Interviewer: The target is a bacterial cupin domain protein: MPIIQGPNANVPTAEFAHWGLATFKTGMRNVTRAHFHDCDEFVFMISGVMVMRSEGVEYTLRKGDVLVTRMGDEHEILEILEDTTYFWLETELRGRKRTGHLHRGEDD

The starting binder is a nanobody, numbered sequentially along its chain: EVQLVESGGGVVQPGGSLRLSCVASRIIFISFPMAWYRQTPGNQRDWLATISFGGSASYADSVKGRFTVSRDNAKNTVYLQMNSLRPEDTALYYCRDRGFGYWGQGTLVTVSS

Predicted complex (target, then binder):
């Protein structure tokens, strides 16, 4: 079956470990906490408008935009301005163990 | 390791109330929105509510005004307060992280007279 059905799936590949679809309604604020990953992450805007901060800079993301968050980049989703759907991808850990979402000054 | 554990389900009469809890690993809970879904046999899981890290919530029309989602970040726990329960609310209730998309094992709610 050439289709891996969503919304979230894990397919072992050489380059990508995890991906999924996310949806959020207009008016949601402080959507995520500021955090960073042990891998690179790509956010592909399918529809809507949302505000993200990455490494201290705010970006308003719209349909067709891609935000790239490199390993260690601190980022967060601040606000959903229009009902939003995006697809996200995370890269393979290159032999490292996943520690998940990390925060400055906290153990997880 | 990612873990999500629901609890608080049970049998209740129509018009009754229940509070469900979902305890999540700190990595998932502290960073991400959390959501509640429910499922009846033979059907897809239905979205019910989402709560952001900062406490902003949204609801499906079918539960708006009857269900309230909340979270306690210090306890890594999200709650679903269910009031005015109806027989059609009978389902297996799941919490889900809105980051990685993991599901809990579910907690059963049965509403019957």

How does it sit?

Designer: Every structure and effect here is computed from a model of the interface, not measured. The binder's CDR1 and CDR2 lie along the target loop from Met28 to Arg33, making backbone hydrogen bonds. CDR1 also reaches the target's His101 and His103, CDR3 meets its Arg98 and His101, and the framework touches its Lys25.

Interviewer: The binder's Phe53, in CDR2, rests on the target's Thr32 and Arg33, with backbone bonds to Asn30 and Val31. Does binding rise after F53L?

Designer: No, it is predicted to fall. The model cannot place this variant reliably. Leucine is hydrophobic too, but may lack the flat face needed here.

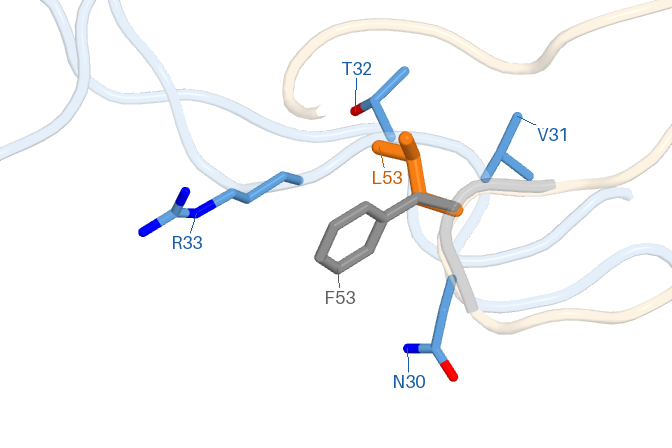
F53L laid onto the parent's pose near target Asn30 to Arg33, with the old side chain gray, the new one orange and target residues blue. The close-ups each come from a single predicted structure, whose polar contacts are dashed; some don't hold up in repeat predictions, and the text doesn't count them.

Interviewer: Does F53Y, at that same contact, impair binding?

Designer: No, predicted binding is about unchanged, and the parent sequence stays. Tyrosine still covers the target's Thr32 and Arg33 and bonds to Val31, though not Asn30. The ring seems to matter, while the hydroxyl adds little.

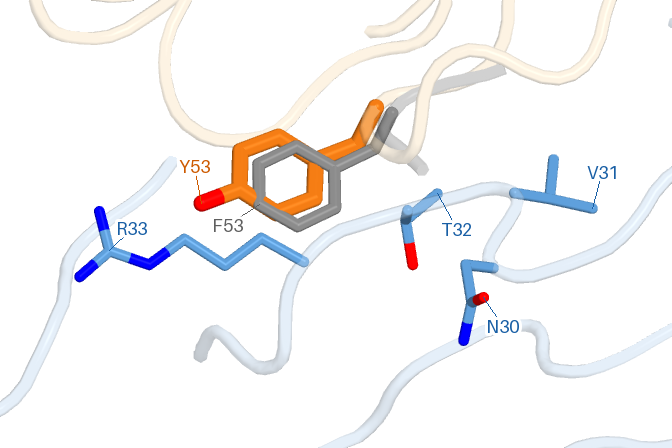
F53Y beside target Asn30, Val31, Thr32 and Arg33.

Interviewer: The binder's Ser58, in CDR2, touches the target's Lys25. Does S58G tighten or loosen binding?

Designer: It loosens it, by the look of the prediction, and no dependable pose emerges. Glycine may make this stretch of the binder too flexible.

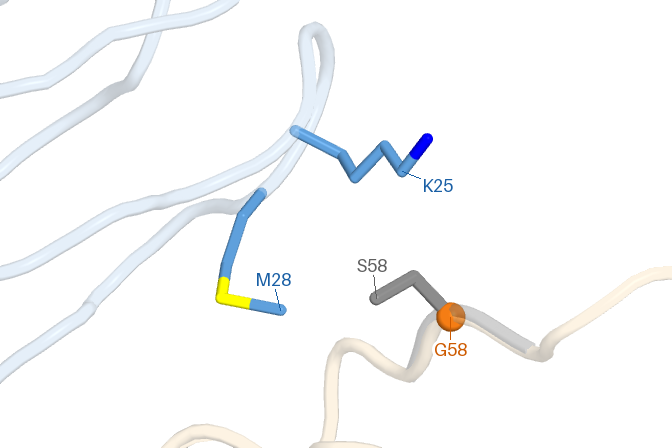
S58G laid onto the parent's pose near target Lys25 and Met28.

Interviewer: Back to the binder's Phe53, over the target's Thr32 and Arg33. Is F53I bad news?

Designer: Yes, binding is expected to weaken, and the placement is uncertain. Both aliphatic replacements do worse while tyrosine holds level, suggesting this surface prefers an aromatic ring.

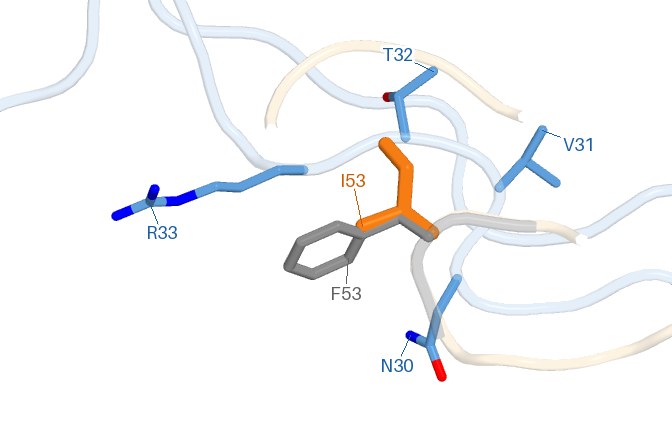
F53I laid onto the parent's pose near target Asn30 to Arg33.

Interviewer: In CDR1, the binder's Phe32 sits against the target's Thr32 and His101. Does binding rise with F32R?

Designer: No, computed binding falls, without a convincing pose. A flexible, charged chain is probably a poor substitute for a ring tucked against those residues.

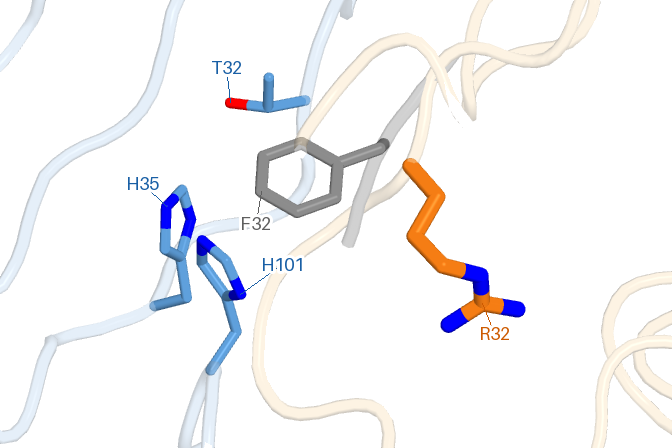
F32R laid onto the parent's pose near target Thr32, His35 and His101.

Interviewer: The binder's Thr50, in CDR2, contacts the target's Met28. Does T50G impair binding?

Designer: Yes, in the prediction it does, and the pose becomes unreliable. Removing the side chain may leave the methionine unsupported or unsettle the binder's strand.

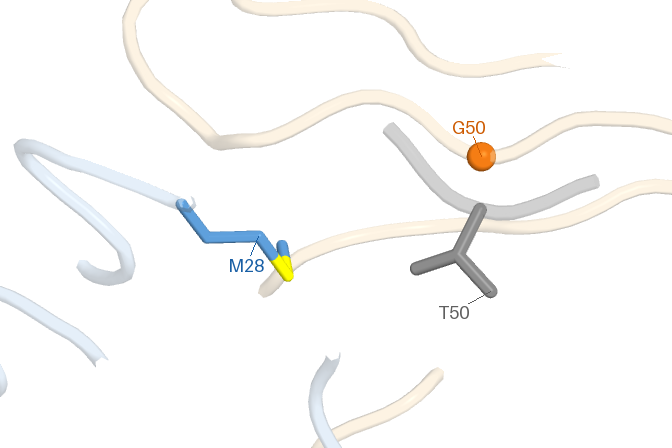
T50G beside target Met28.

Interviewer: The binder's Gly54, also in CDR2, makes a backbone bond to the target's Asn30. Is binding tighter or looser with G54T?

Designer: Looser, as modelled, with no clear placement. Glycine allows backbone angles that branched threonine resists, and this turn may need them.

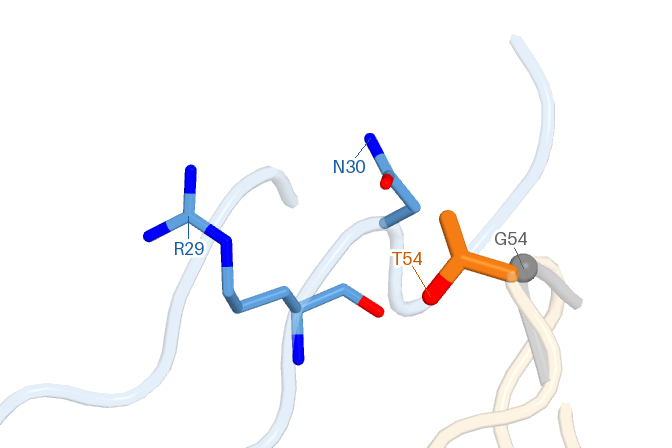
G54T laid onto the parent's pose near target Arg29 and Asn30.

Interviewer: In CDR3, the binder's Phe100 lies against the target's Arg98 and His101. Is F100Y bad news?

Designer: No, it's good news for predicted binding, and this variant becomes the parent sequence. The ring keeps the target's His101, trades Arg98 for His18, Trp88 and Glu90, and hydrogen-bonds to Glu90. The hydroxyl likely anchors it against these strand residues.

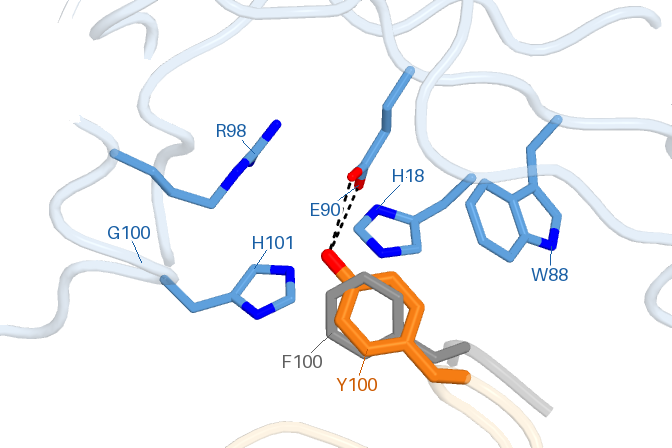
F100Y among target His18, Trp88, Glu90, Arg98 and His101.

Interviewer: Return to the binder's Thr50, against the target's Met28. Does binding rise after T50F?

Designer: No, it is predicted to fall sharply, with no trustworthy pose. Since glycine also does worse, the space seems to suit a modest side chain, and a ring probably crowds it.

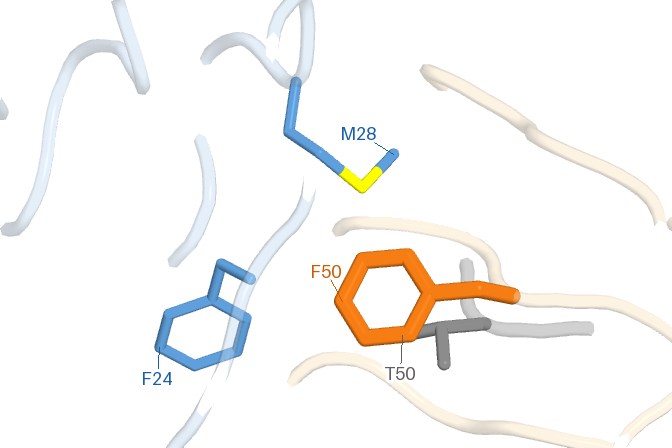
T50F near target Phe24 and Met28.

Interviewer: The binder's Gly99, in CDR3, only grazes the target's Trp88. Does G99Y impair binding?

Designer: Yes, severely, according to the model, which cannot settle on a pose. Tyrosine may not fit, or may distort the loop that presents the binder's Tyr100.

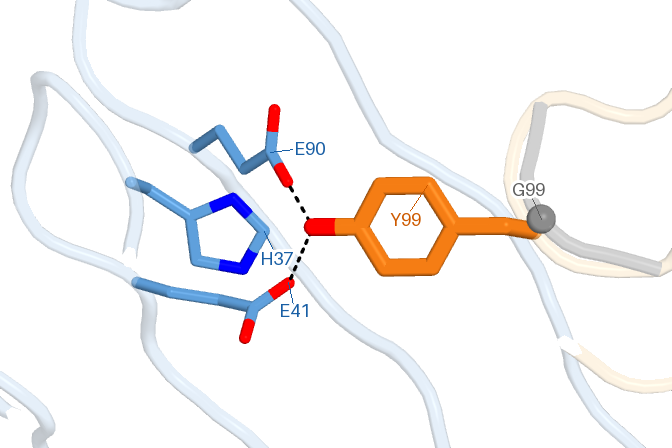
G99Y near target His37, Glu41 and Glu90.

Interviewer: The binder's Gly101, in the same loop, has no consistent target contact. Does G101N tighten or loosen binding?

Designer: It is predicted to tighten it, so the swap joins the parent sequence. Asparagine hydrogen-bonds to the backbone of the target's Leu21. The binder's Phe32, Pro33 and Tyr100 also gain the target's His35, Met28 and Gly100 respectively, while the binder's Ser58 leaves the target's Lys25. The new bond may seat the whole binder a little differently.

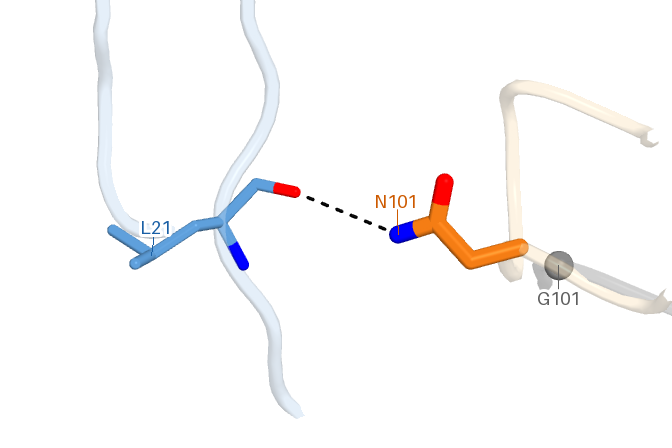
G101N beside target Leu21.

Interviewer: The binder's Phe32 now touches the target's Thr32, His35 and His101. Is F32Y bad news?

Designer: Yes, predicted binding weakens. Tyrosine keeps those contacts and adds hydrogen bonds to both histidines, though the binder's Tyr100 loses the target's Gly100. The contacts don't readily explain the drop. Given the arginine result, this site may prefer a nonpolar ring.

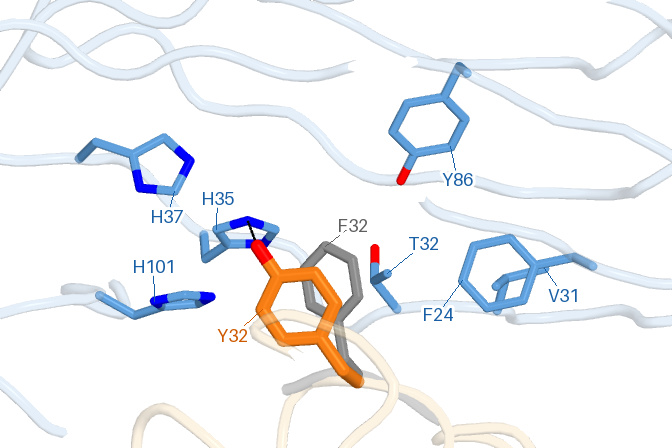
F32Y among target Phe24, Thr32, His35, His37 and His101.

Interviewer: The binder's Ser56, in CDR2, touches the target's Met28 and Arg29 and bonds to the Arg29 backbone. Does binding rise after S56K?

Designer: No, computed binding drops steeply, and the pose is in doubt. Lysine lacks the short hydroxyl and could bring an unwelcome positive charge near that arginine.

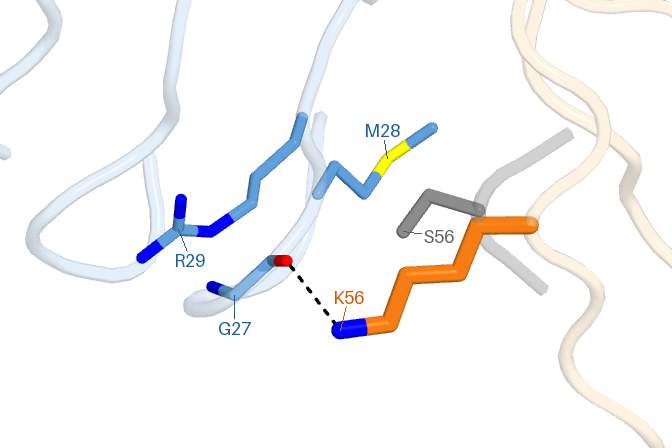
S56K near target Gly27, Met28 and Arg29.

Interviewer: The binder's Ser31, in CDR1, bonds to the target's Arg33 backbone and His103, and touches His101. Does S31G impair binding?

Designer: Yes, the predicted loss is large. Only its backbone bond survives. The binder's Pro33 also loses the target's Met28, and the binder's Arg98 its bond to the target's Thr23, though the binder's Ser58 regains the target's Lys25. The hydroxyl probably helps hold CDR1 in place.

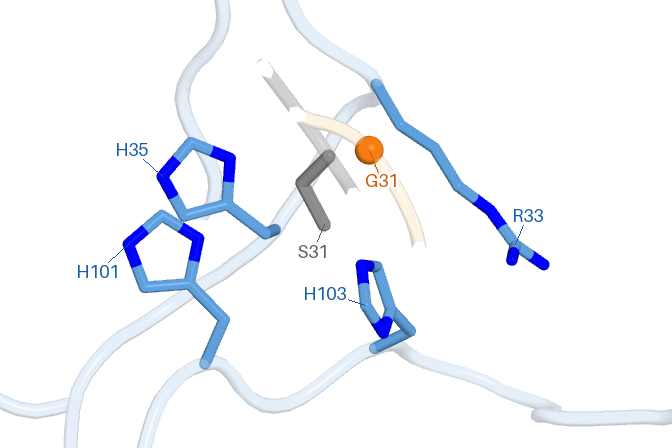
S31G near target Arg33, His35, His101 and His103.

Interviewer: Also in CDR1, the binder's Phe29 leans on the target's His103. Is binding tightened or loosened by F29S?

Designer: Tightened, in the model, and the parent sequence takes this swap too. Serine hydrogen-bonds to the target's Arg33 and His103. This polar patch seems better served by a small hydrogen-bonding group than by a hydrophobic ring.

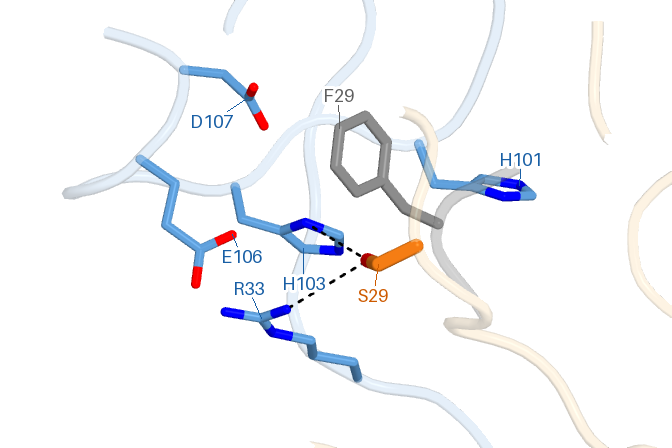
F29S near target Arg33, His101, His103, Glu106 and Asp107.

Interviewer: Back to the binder's Ser31, which meets the target's Arg33, His101 and His103. Is S31T bad news?

Designer: Neither good nor bad for predicted binding, so serine stays. Threonine keeps the bonds and adds packing against the target's Arg33 and His35. Set beside glycine, this suggests the hydroxyl counts and the methyl is merely tolerated.

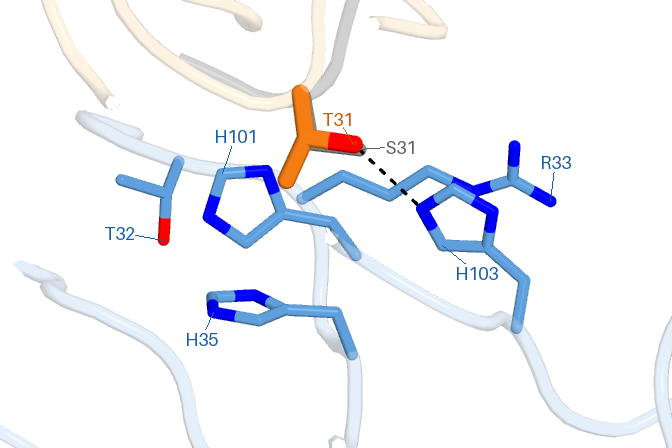
S31T among target Thr32, Arg33, His35, His101 and His103.

Interviewer: The binder's Ile28, in CDR1, rests on the target's Gly100. Does binding rise after I28E?

Designer: No, it is expected to fall a long way. Glutamate touches the target's His101 instead. The binder's Ser31, Phe32 and Pro33 lose the target's His101, Phe24 and Met28 respectively, despite some gains elsewhere. Replacing a hydrophobic contact with a charge apparently shifts CDR1.

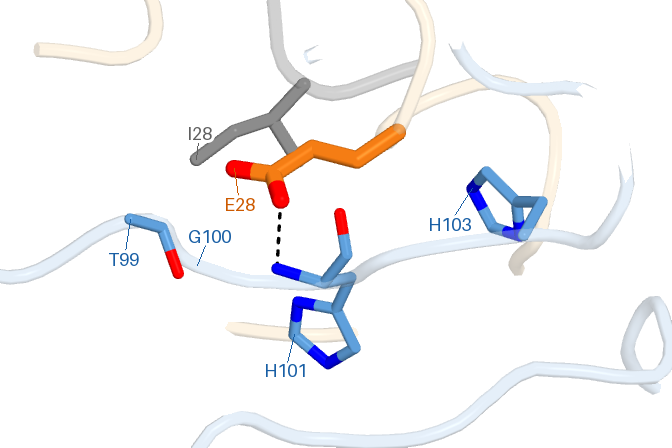
I28E near target Thr99, Gly100, His101 and His103.

Interviewer: The binder's Tyr100 contacts the target's His18, Trp88, Gly100 and His101, and bonds to Glu90. Does Y100R impair binding?

Designer: Yes, modelled binding suffers. Arginine forms a salt bridge with the target's Glu90 but otherwise keeps only Trp88. Pairing the charges seemingly cannot replace the ring's broad packing.

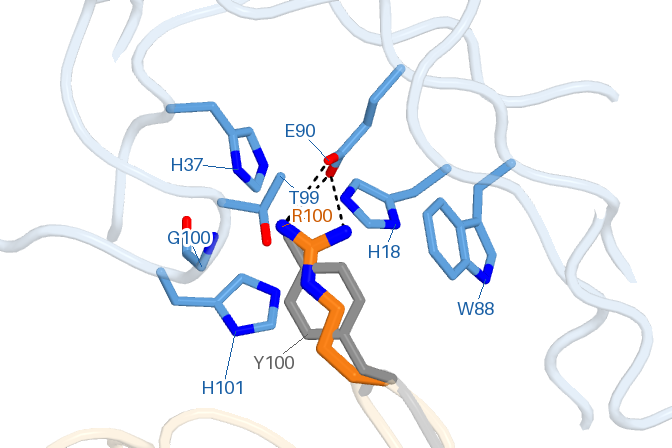
Y100R among target His18, Trp88, Glu90, Gly100 and His101.

Interviewer: The binder's Pro33, in CDR1, sits against the target's Phe24, Met28 and Val31. Does P33V tighten or loosen binding?

Designer: The prediction is looser, although valine keeps the same partners. The binder's Phe32 and Ser56 lose packing on the target's His35 and Arg29, while the binder's Phe53 and Tyr100 gain bonds to the target's Asn30 and His37. That exchange gives no clear explanation, but proline's rigidity may help shape the loop.

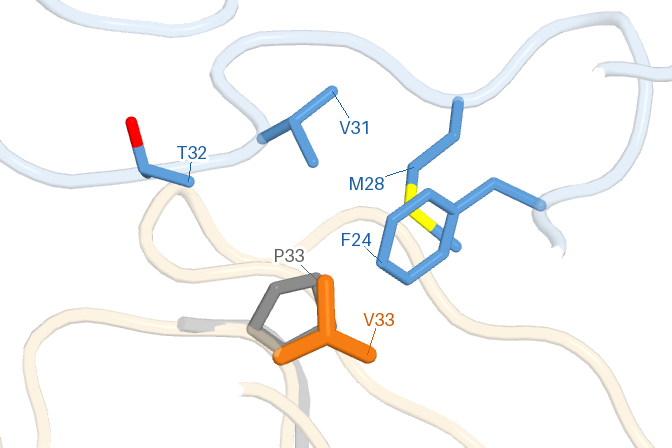
P33V beside target Phe24, Met28, Val31 and Thr32.

Interviewer: Which design comes out best overall?

Designer: The one carrying F29S/F100Y/G101N, predicted to bind far better than the start, with a confidently modelled interface: EVQLVESGGGVVQPGGSLRLSCVASRIISISFPMAWYRQTPGNQRDWLATISFGGSASYADSVKGRFTVSRDNAKNTVYLQMNSLRPEDTALYYCRDRGYNYWGQGTLVTVSS

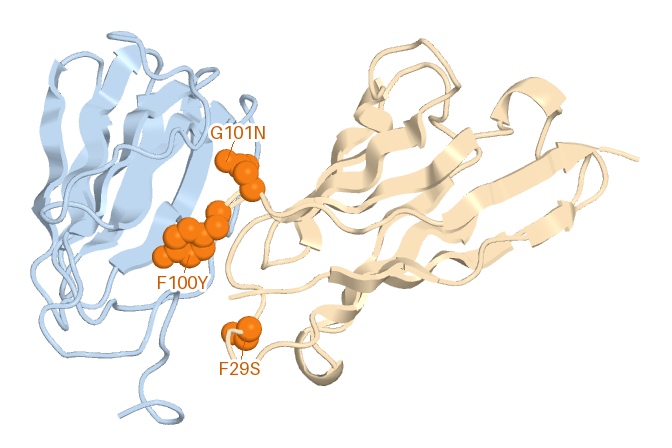
The final complex, with the target pale blue, the binder pale orange and the side chains that differ from the start as orange spheres.

Interviewer: So what does this target want from a binder?

Designer: The predictions favor backbone hydrogen bonds to the target's Asn30, Val31 and Arg33, supported by an aromatic ring at binder position 53 and glycine at 54. In CDR1, they favor hydrophobic Ile28, Phe32 and Pro33, with serine at 29 and serine or threonine at 31 reaching the target's Arg33 and His103. In CDR3, they favor Tyr100, which combines ring packing with a bond to the target's Glu90, and Asn101, which reaches the target's Leu21 backbone.

They disfavor bulk at binder positions 50 and 99, glycine at 31, 50 and 58, and the charges tried at 28, 32, 56 and 100. An extra hydrogen bond or salt bridge is no guarantee of better predicted binding, and seems to help only where the surrounding fit suits it.